Shaping an antibody against a Nostoc MpsC domain protein

The target is an MpsC domain-containing protein (Na+-translocating membrane potential-generating system) from Nostoc, possibly a single domain of it: MIQPTLGQLETEISDQVKNLYNQRLGQPPSQIICHFFDNEIVISLENSVTPVEETLLQGGYDNLAEQVRLYLDKLIKPQLKKIIEEIVGKPVLDLMTNTNLATGRTGIIVVLKSII

The starting binder is an antibody Fv: VH: EVQLQQSGPELVQPGASVKISCKTSGYTFTDDSLHWVKQSHGKSLEWIGGIDPEIGYTSYKQSFKDKATLTVDKSSSTAYMELNSLTSEDSAVYYCATTFAGYWGQGTLVTVSA VL: DILLTQSPAILSVSPGERVSFSCRASQSSFAANHWFQQRINGSPRLLIEYDTELASGIPSRFSGSGSGTDFTLTINSVESEDIADYYCQQFILFRYTFGSGTKLEIK

The two are predicted to dock like this:
């Protein structure tokens, strides 16, 4: 088994996450940082807020923008889990996301099934 | 119960193409990915490629990139593999299989006769 | 690409004996190892997933072990229905890789 390096896995996760956000939200993040920490993966996205959400924020409709983001994150979560499982070849036990609409950053923490 | 039902045997001439189907049931089609595997008579299993039906991503073994094309039809929960420019070396049984759940189709025999 | 080497190509044992199948990866890996059984004229059947986990409906006489580059499938008391080819397999980066296979024969 020629094992891909963790760097190859991180690069593929970043590429597929970018593609997924583009396909589903029409907003590819401008930068993605992905790192493994033991059985966890930390993914940071820059510029992940959609133009519609930005317009709502500028108009003072912060609560509505937050609701839009809540449902967008719910829609993406299962697909994100599946893509990561197919890249790392291991079950994802948990996937947590949060987006700061004011800064346009999304944080993702992935917990993998323990493999030592 | 999960089933992967493949299309029946094909007898084809060299240079032709064949399209094999894999109809799934008993699970949500987009919850798993599908892979295709070649087994020549008396030989080991050889991976051809895979497809994620939710996002449409495909991956191929390098030797099959110009030989095989994978597609899906979500509305019928069916995956397809098309093999082109057939030669006698393409005569084999071809399987579809789910990636994580571990289910396999019954296999499709393709015979390329000169 | 990933190379999984299984040895020996043929194992010949008597009923009730303990048998072990060897699978060696060319390099140490992050990928999990899986084992499949294929009886004559049958489709492959998942036995062990993620190195050590017994698949649903598989008898407890089957077990998986190993890590790094060396993985082992064990049948602790071989039965006649276990006559089959056995494959190790890994998947990572959307790709499957199969071992060369080991045929189990019963004396």

The site combines helical residues, including Leu9, Glu12, Gln79, Lys82 and Glu86, with loops around Pro4 and Lys90. Binder residues are marked HC (heavy chain) or LC (light chain) and numbered sequentially along each chain; unmarked residues are the target's. All structures and binding effects here are computed, not measured. Each variant is built on and compared with the baseline, the best design so far.

1. What does LC F91H/I92F do in CDR-L3? LC Phe91 rests on Gly89, and LC Ile92 on Pro4, Leu9 and Val88. The predicted effect is strongly negative. The histidine hardly reaches Gly89 and the new phenylalanine keeps only Pro4, suggesting a poorer fit to this nonpolar patch.

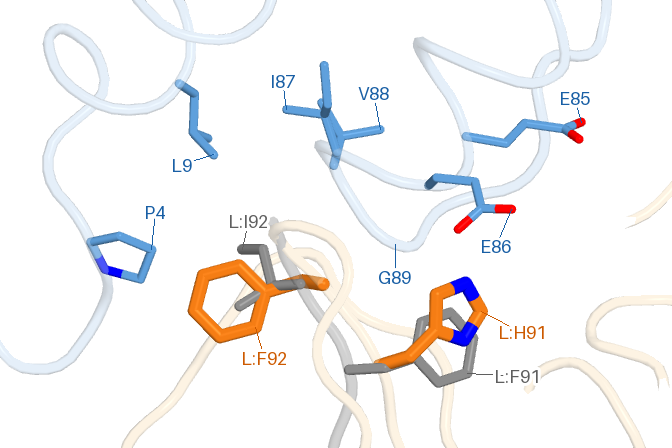
LC F91H/I92F near Pro4, Leu9, Val88 and Gly89, with old side chains gray, new ones orange and target residues blue. These views use one predicted model apiece and draw its polar contacts as dashes; only those that persist from model to model count as bonds in the text.

2. How does LC S29T/F30I fare in CDR-L1? LC Ser29 touches Gln3, while LC Phe30 lies against Leu6, Leu9, Phe36, Lys90 and Leu112. The modelled interface deteriorates. The threonine only grazes Gln3, and the isoleucine packs against just Ile116, though its backbone still bonds to Lys90. Either loss could be responsible.

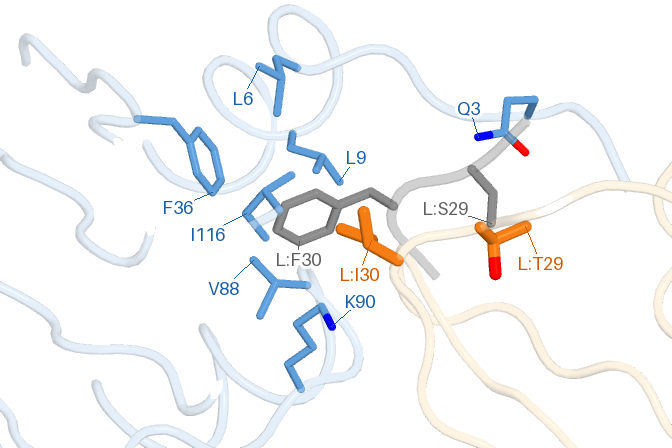
LC S29T/F30I with Gln3, Leu9, Lys90 and Ile116.

3. What if LC F30I is paired with HC E54A? Besides the ring's hydrophobic contacts, this involves the hydrogen bond from HC Glu54, in CDR-H2, to Gln79. The predicted effect is roughly neutral, so the baseline stays. The isoleucine settles on Leu9 and Val88, and the alanine still touches Gln79. New hydrogen bonds from HC His35 and HC Thr99 to Glu86 may offset the losses.

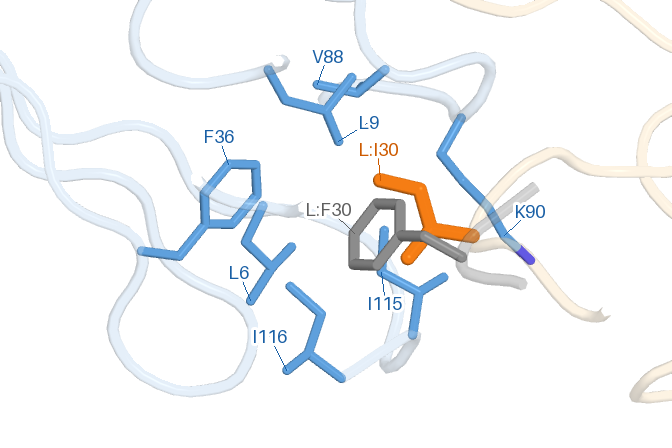
LC F30I beside Leu6, Leu9 and Val88.

4. What comes of HC D31S/F100I with LC L93Y? HC Asp31 skims Lys82, HC Phe100 in CDR-H3 covers Glu85 and Glu86, and LC Leu93 meets Pro4, Leu9 and Glu12. The predicted effect is negative. The serine remains peripheral and the tyrosine retains the leucine's partners, but the isoleucine scarcely reaches either glutamate. No single cause stands out.

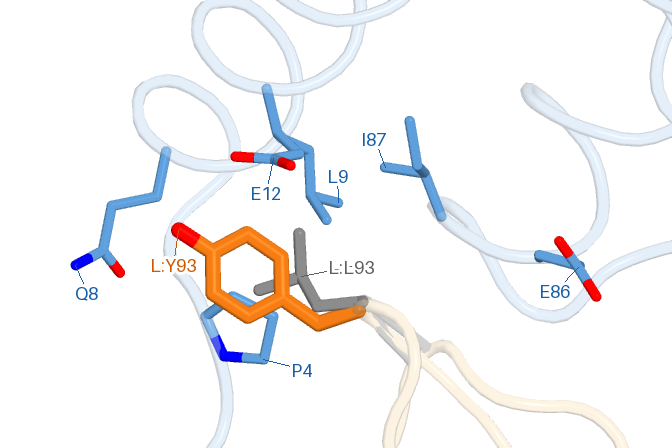
LC L93Y with Pro4, Leu9 and Glu12.

5. How does the site respond to LC S28Q/A32L/Y50V? LC Ser28 brushes Gln3, LC Ala32 sits near Gly89 and Lys90, and LC Tyr50 in CDR-L2 leans on Pro91. The modelled interface deteriorates sharply, and the antibody cannot be placed reliably. Crowding by the leucine or loss of the tyrosine ring is plausible, but there are no contacts to check.

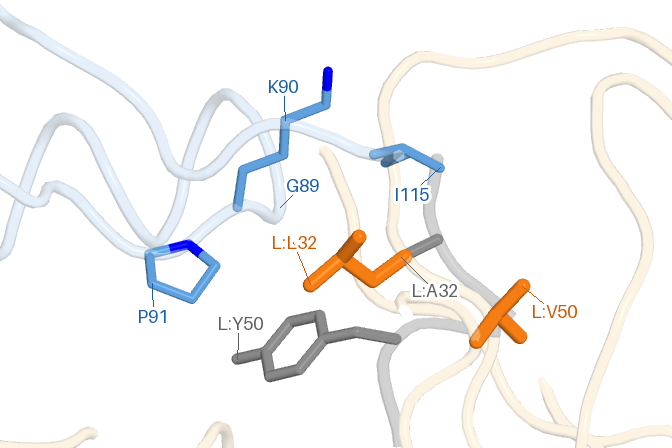
LC A32L/Y50V near Gly89, Lys90 and Pro91.

6. What about LC F30I/F91M/L93R? The original residues pack against Leu6 and its neighbors, Gly89, and the Pro4/Leu9/Glu12 surface, respectively. The predicted effect is strongly negative. The arginine forms a salt bridge with Glu12, but the isoleucine loses Leu6 and the methionine shifts to Glu86. One charge pair apparently cannot make up for the altered packing.

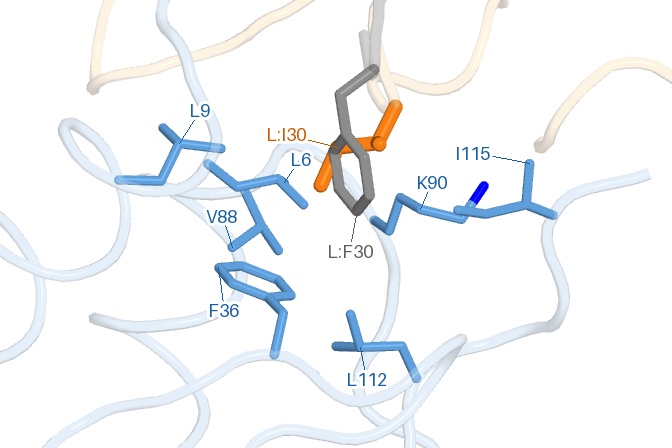
LC F30I among Leu6, Leu9, Phe36 and Val88.

7. Does adding HC T30L change the picture for LC S29T/F30I? HC Thr30, in CDR-H1, bonds to Lys82 through its backbone; the LC pair touches Gln3 and the Leu6 patch. Again the modelled interface deteriorates. The leucine preserves the backbone bond, while the Gln3 contact fades and Leu6 is lost, pointing tentatively to the LC pair.

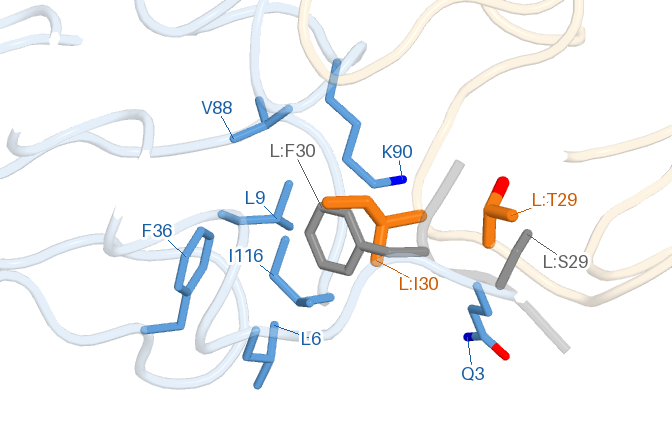
LC S29T/F30I with Gln3, Leu6, Leu9 and Ile116.

8. What happens with two new aromatics, HC I55Y and LC I92F? HC Ile55 touches Ile83, and LC Ile92 spans Pro4, Leu9 and Val88. The predicted effect is negative. The tyrosine adds Leu20 and Gln79, but the phenylalanine again holds only Pro4. A rigid ring probably suits LC position 92 poorly.

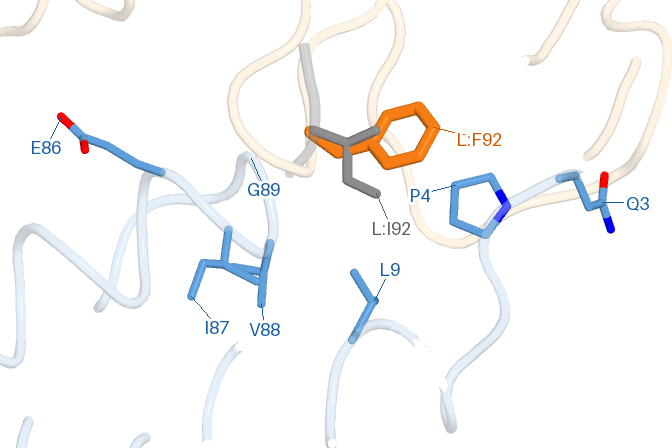
LC I92F near Pro4, Leu9 and Val88.

9. Where does LC Q27M/S28Q/L93H lead? LC Gln27 and LC Ser28 lightly touch the target's N-terminus, and LC Leu93 lies on Pro4, Leu9 and Glu12. The modelled interface deteriorates. The methionine packs against Gln3 and the histidine gains a hydrogen bond to Glu12. Although HC Glu54 loses its bond to Gln79, the contacts offer no clear explanation.

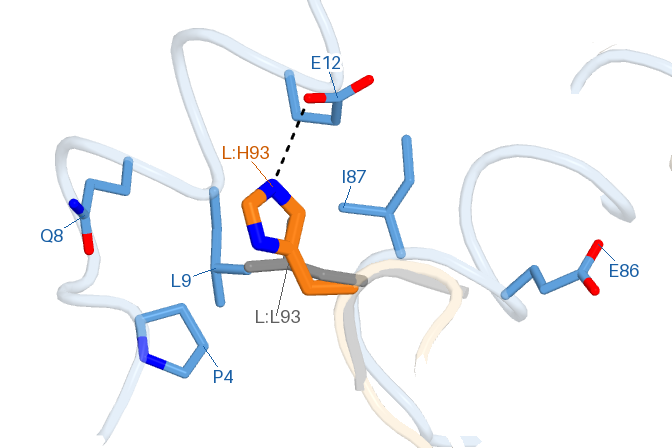
LC L93H beside Pro4, Leu9 and Glu12.

10. How does HC S33R with LC L93M compare? HC Ser33 hydrogen-bonds to Glu86, and LC Leu93 packs on the Leu9 surface. The modelled interface is essentially unchanged, and neither substitution is kept. The methionine preserves the packing. The arginine makes a salt bridge with Glu86 while HC Asp52 loses its own with Lys82, perhaps an even trade.

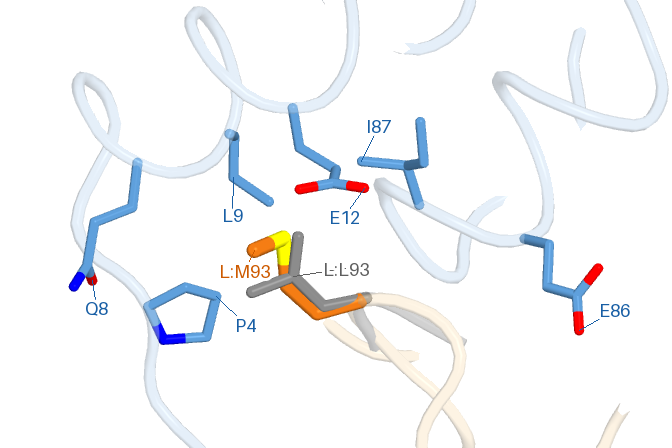
LC L93M with Pro4, Leu9 and Glu12.

11. What follows from HC D32N/F100M? HC Asp32 barely reaches Lys82, while HC Phe100 lies over Glu85 and Glu86. The predicted effect is positive, and this becomes the baseline. Neither new side chain makes much contact, but HC His35 now bonds to Glu86 and HC Asp31 to Gln79. Removing a negative charge near the glutamates may help, as may letting the loops resettle.

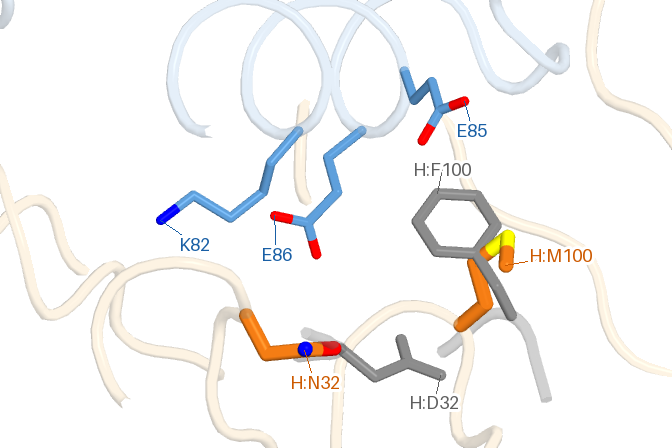
HC D32N/F100M near Lys82, Glu85 and Glu86.

12. What does HC S33L/P53V with LC L93V bring? HC Ser33 bonds to Glu86, HC Pro53 grazes Lys82, and LC Leu93 reaches Pro4, Leu9 and Glu12. The modelled interface deteriorates badly. Glu86 loses hydrogen bonds from HC positions 33 and 35, the HC valine finds no stable partner, and the LC valine misses Leu9. Covering a carboxylate with leucine is probably costly.

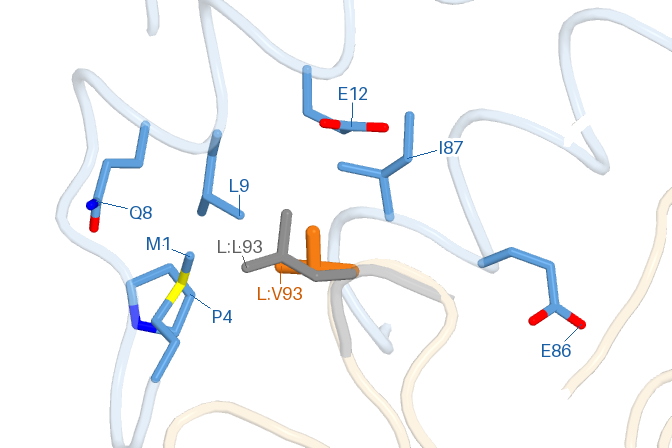
LC L93V beside Pro4, Leu9 and Glu12.

13. And HC D52F/T99S with LC I92L? HC Asp52 pairs with Lys82 but sits near the like-charged Glu86, which HC Thr99 touches; LC Ile92 contacts Pro4, Leu9 and Val88. The modelled interface improves, and all three are carried forward. The phenylalanine spreads across Gln79, Lys82 and Ile83, the serine meets Lys82, and the leucine keeps Pro4 and Val88. Broader packing and less repulsion may outweigh the lost salt bridge, though the credit is shared.

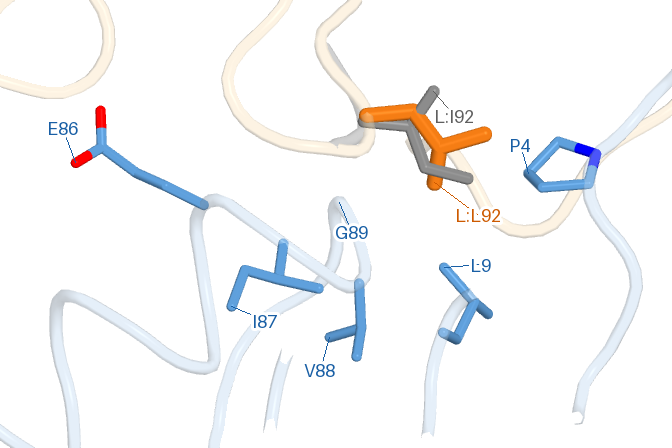
LC I92L with Pro4, Leu9 and Val88.

14. What is the effect of LC A31G/Y50L/F94I? LC Ala31 skims Val88 and Gly89, LC Tyr50 covers Lys90 and Pro91, and LC Phe94 contacts Ile83, Glu86 and Ile87. The predicted effect is strongly negative. The leucine trades Lys90 for Lys113, and the isoleucine loses Ile83. Smaller side chains probably cover these surfaces less well, and glycine may loosen its loop.

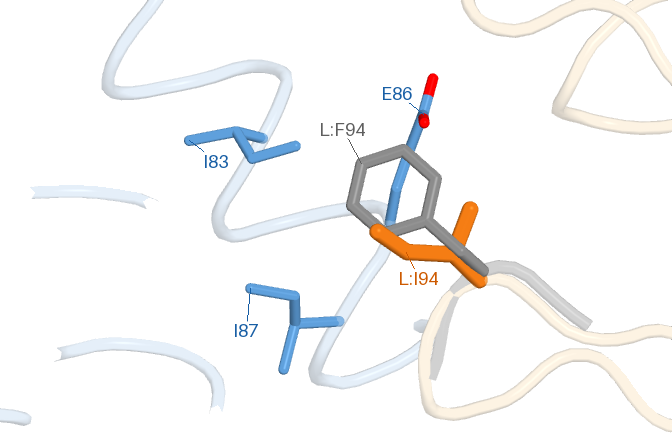
LC F94I near Ile83, Glu86 and Ile87.

15. How about HC I55L with LC F30E/Y50K? HC Ile55 now rests on Asn19 and Leu20, LC Phe30 on Leu6, Leu9, Lys90 and Ile115, and LC Tyr50 on Lys90 and Pro91. The modelled interface deteriorates severely, leaving no trustworthy pose. Glutamate in a hydrophobic patch and lysine beside Lys90 are both likely liabilities.

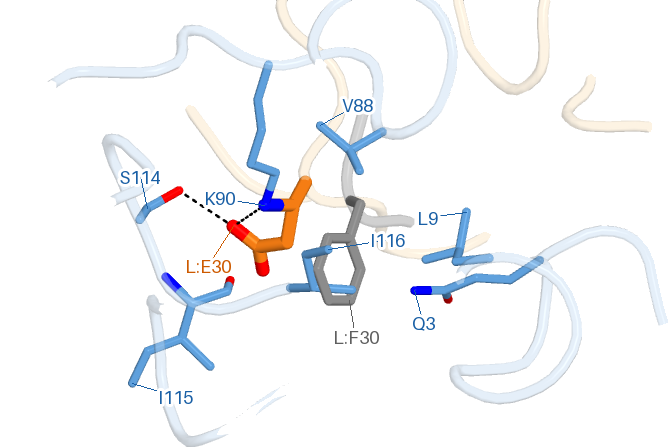
LC F30E with Leu9, Val88, Lys90 and Ile115.

16. What does HC T30L with LC S29T/F91M do? The HC Thr30 backbone now bonds to Gln79, LC Ser29 touches Gln3, and LC Phe91 spans Glu86 and Gly89. The predicted effect is negative. The backbone bond survives, but the threonine again slips from Gln3 and the methionine leaves Gly89. Both LC losses echo earlier variants and may contribute.

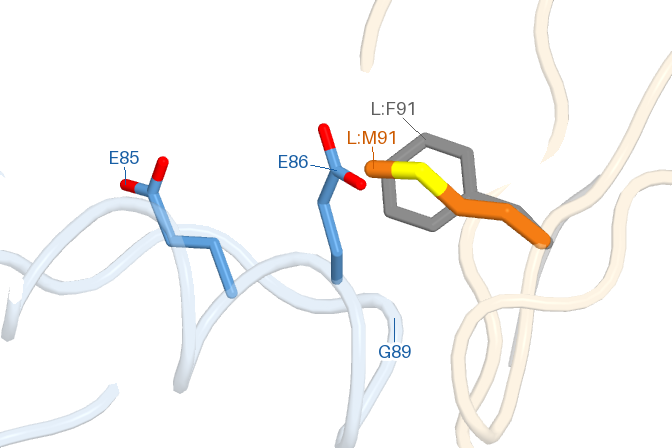
LC F91M near Glu86 and Gly89.

17. What results from HC Y57Q with LC L92R/L93F? HC Tyr57 bonds to Glu12 and lies on Gln16, LC Leu92 touches Pro4 and Val88, and LC Leu93 meets Pro4, Leu9 and Glu12. The modelled interface deteriorates. The glutamine bonds to Gln16 instead, the arginine makes only glancing contacts, and the phenylalanine shifts toward Gln8. Both LC positions lose Pro4, a likely cost.

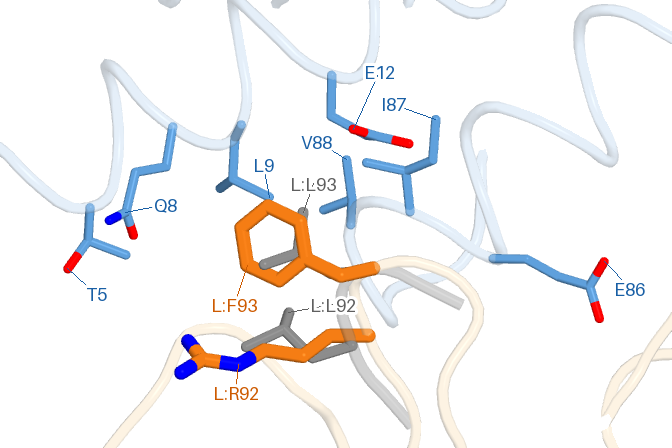
LC L92R/L93F with Gln8, Leu9, Glu12 and Val88.

18. How does HC E54A/I55T with LC A32D fare? HC Glu54 pairs with Arg24 and touches Gln23 and Gln79, HC Ile55 meets Asn19 and Leu20, and the LC Ala32 backbone bonds to Gly89. The predicted effect is positive, and all three are kept. The alanine retains only Gln79, the threonine adds Gln23, and the aspartate keeps the backbone bond while forming a salt bridge with Lys90. That charge pair is a plausible contributor, though never tested alone.

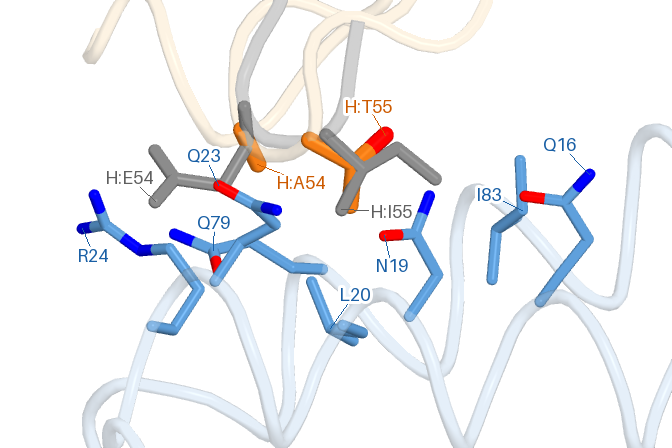
HC E54A/I55T near Asn19, Leu20, Gln23, Arg24 and Gln79.

The best design carries HC D32N/D52F/E54A/I55T/T99S/F100M and LC A32D/I92L. Its interface is modelled with confidence and predicted to be far better than the starting one: VH: EVQLQQSGPELVQPGASVKISCKTSGYTFTDNSLHWVKQSHGKSLEWIGGIFPATGYTSYKQSFKDKATLTVDKSSSTAYMELNSLTSEDSAVYYCATSMAGYWGQGTLVTVSA VL: DILLTQSPAILSVSPGERVSFSCRASQSSFADNHWFQQRINGSPRLLIEYDTELASGIPSRFSGSGSGTDFTLTINSVESEDIADYYCQQFLLFRYTFGSGTKLEIK

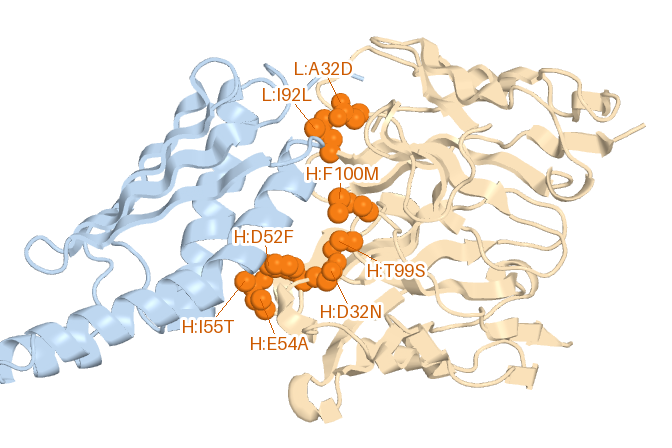
The final complex, with target pale blue, binder pale orange and side chains that differ from the start as orange spheres.

So what does this target want? Mostly from combined substitutions, the predictions favor hydrophobic cover around Pro4, Leu6, Leu9 and Val88, supplied by LC Phe30 and medium aliphatic side chains at LC positions 92 and 93. They favor rings at LC Tyr50, LC Phe91 and LC Phe94, and at HC position 52 across Gln79, Lys82 and Ile83. Glu86 is best met by hydrogen-bond donors (HC Ser33, HC His35 and LC Tyr96), and Lys90 and Lys113 by acids (LC Asp32 and LC Glu53). Backbone bonds from LC positions 93 and 94 to Glu86 and Ile87 hold CDR-L3 against the helix.

The predictions argue against charges on the hydrophobic patch, phenylalanine or arginine at LC position 92, threonine at LC position 29, and an acid or leucine facing Glu86. Replacing LC Tyr50, LC Phe91 or LC Phe94 accompanies a poorer modelled interface every time it is tried.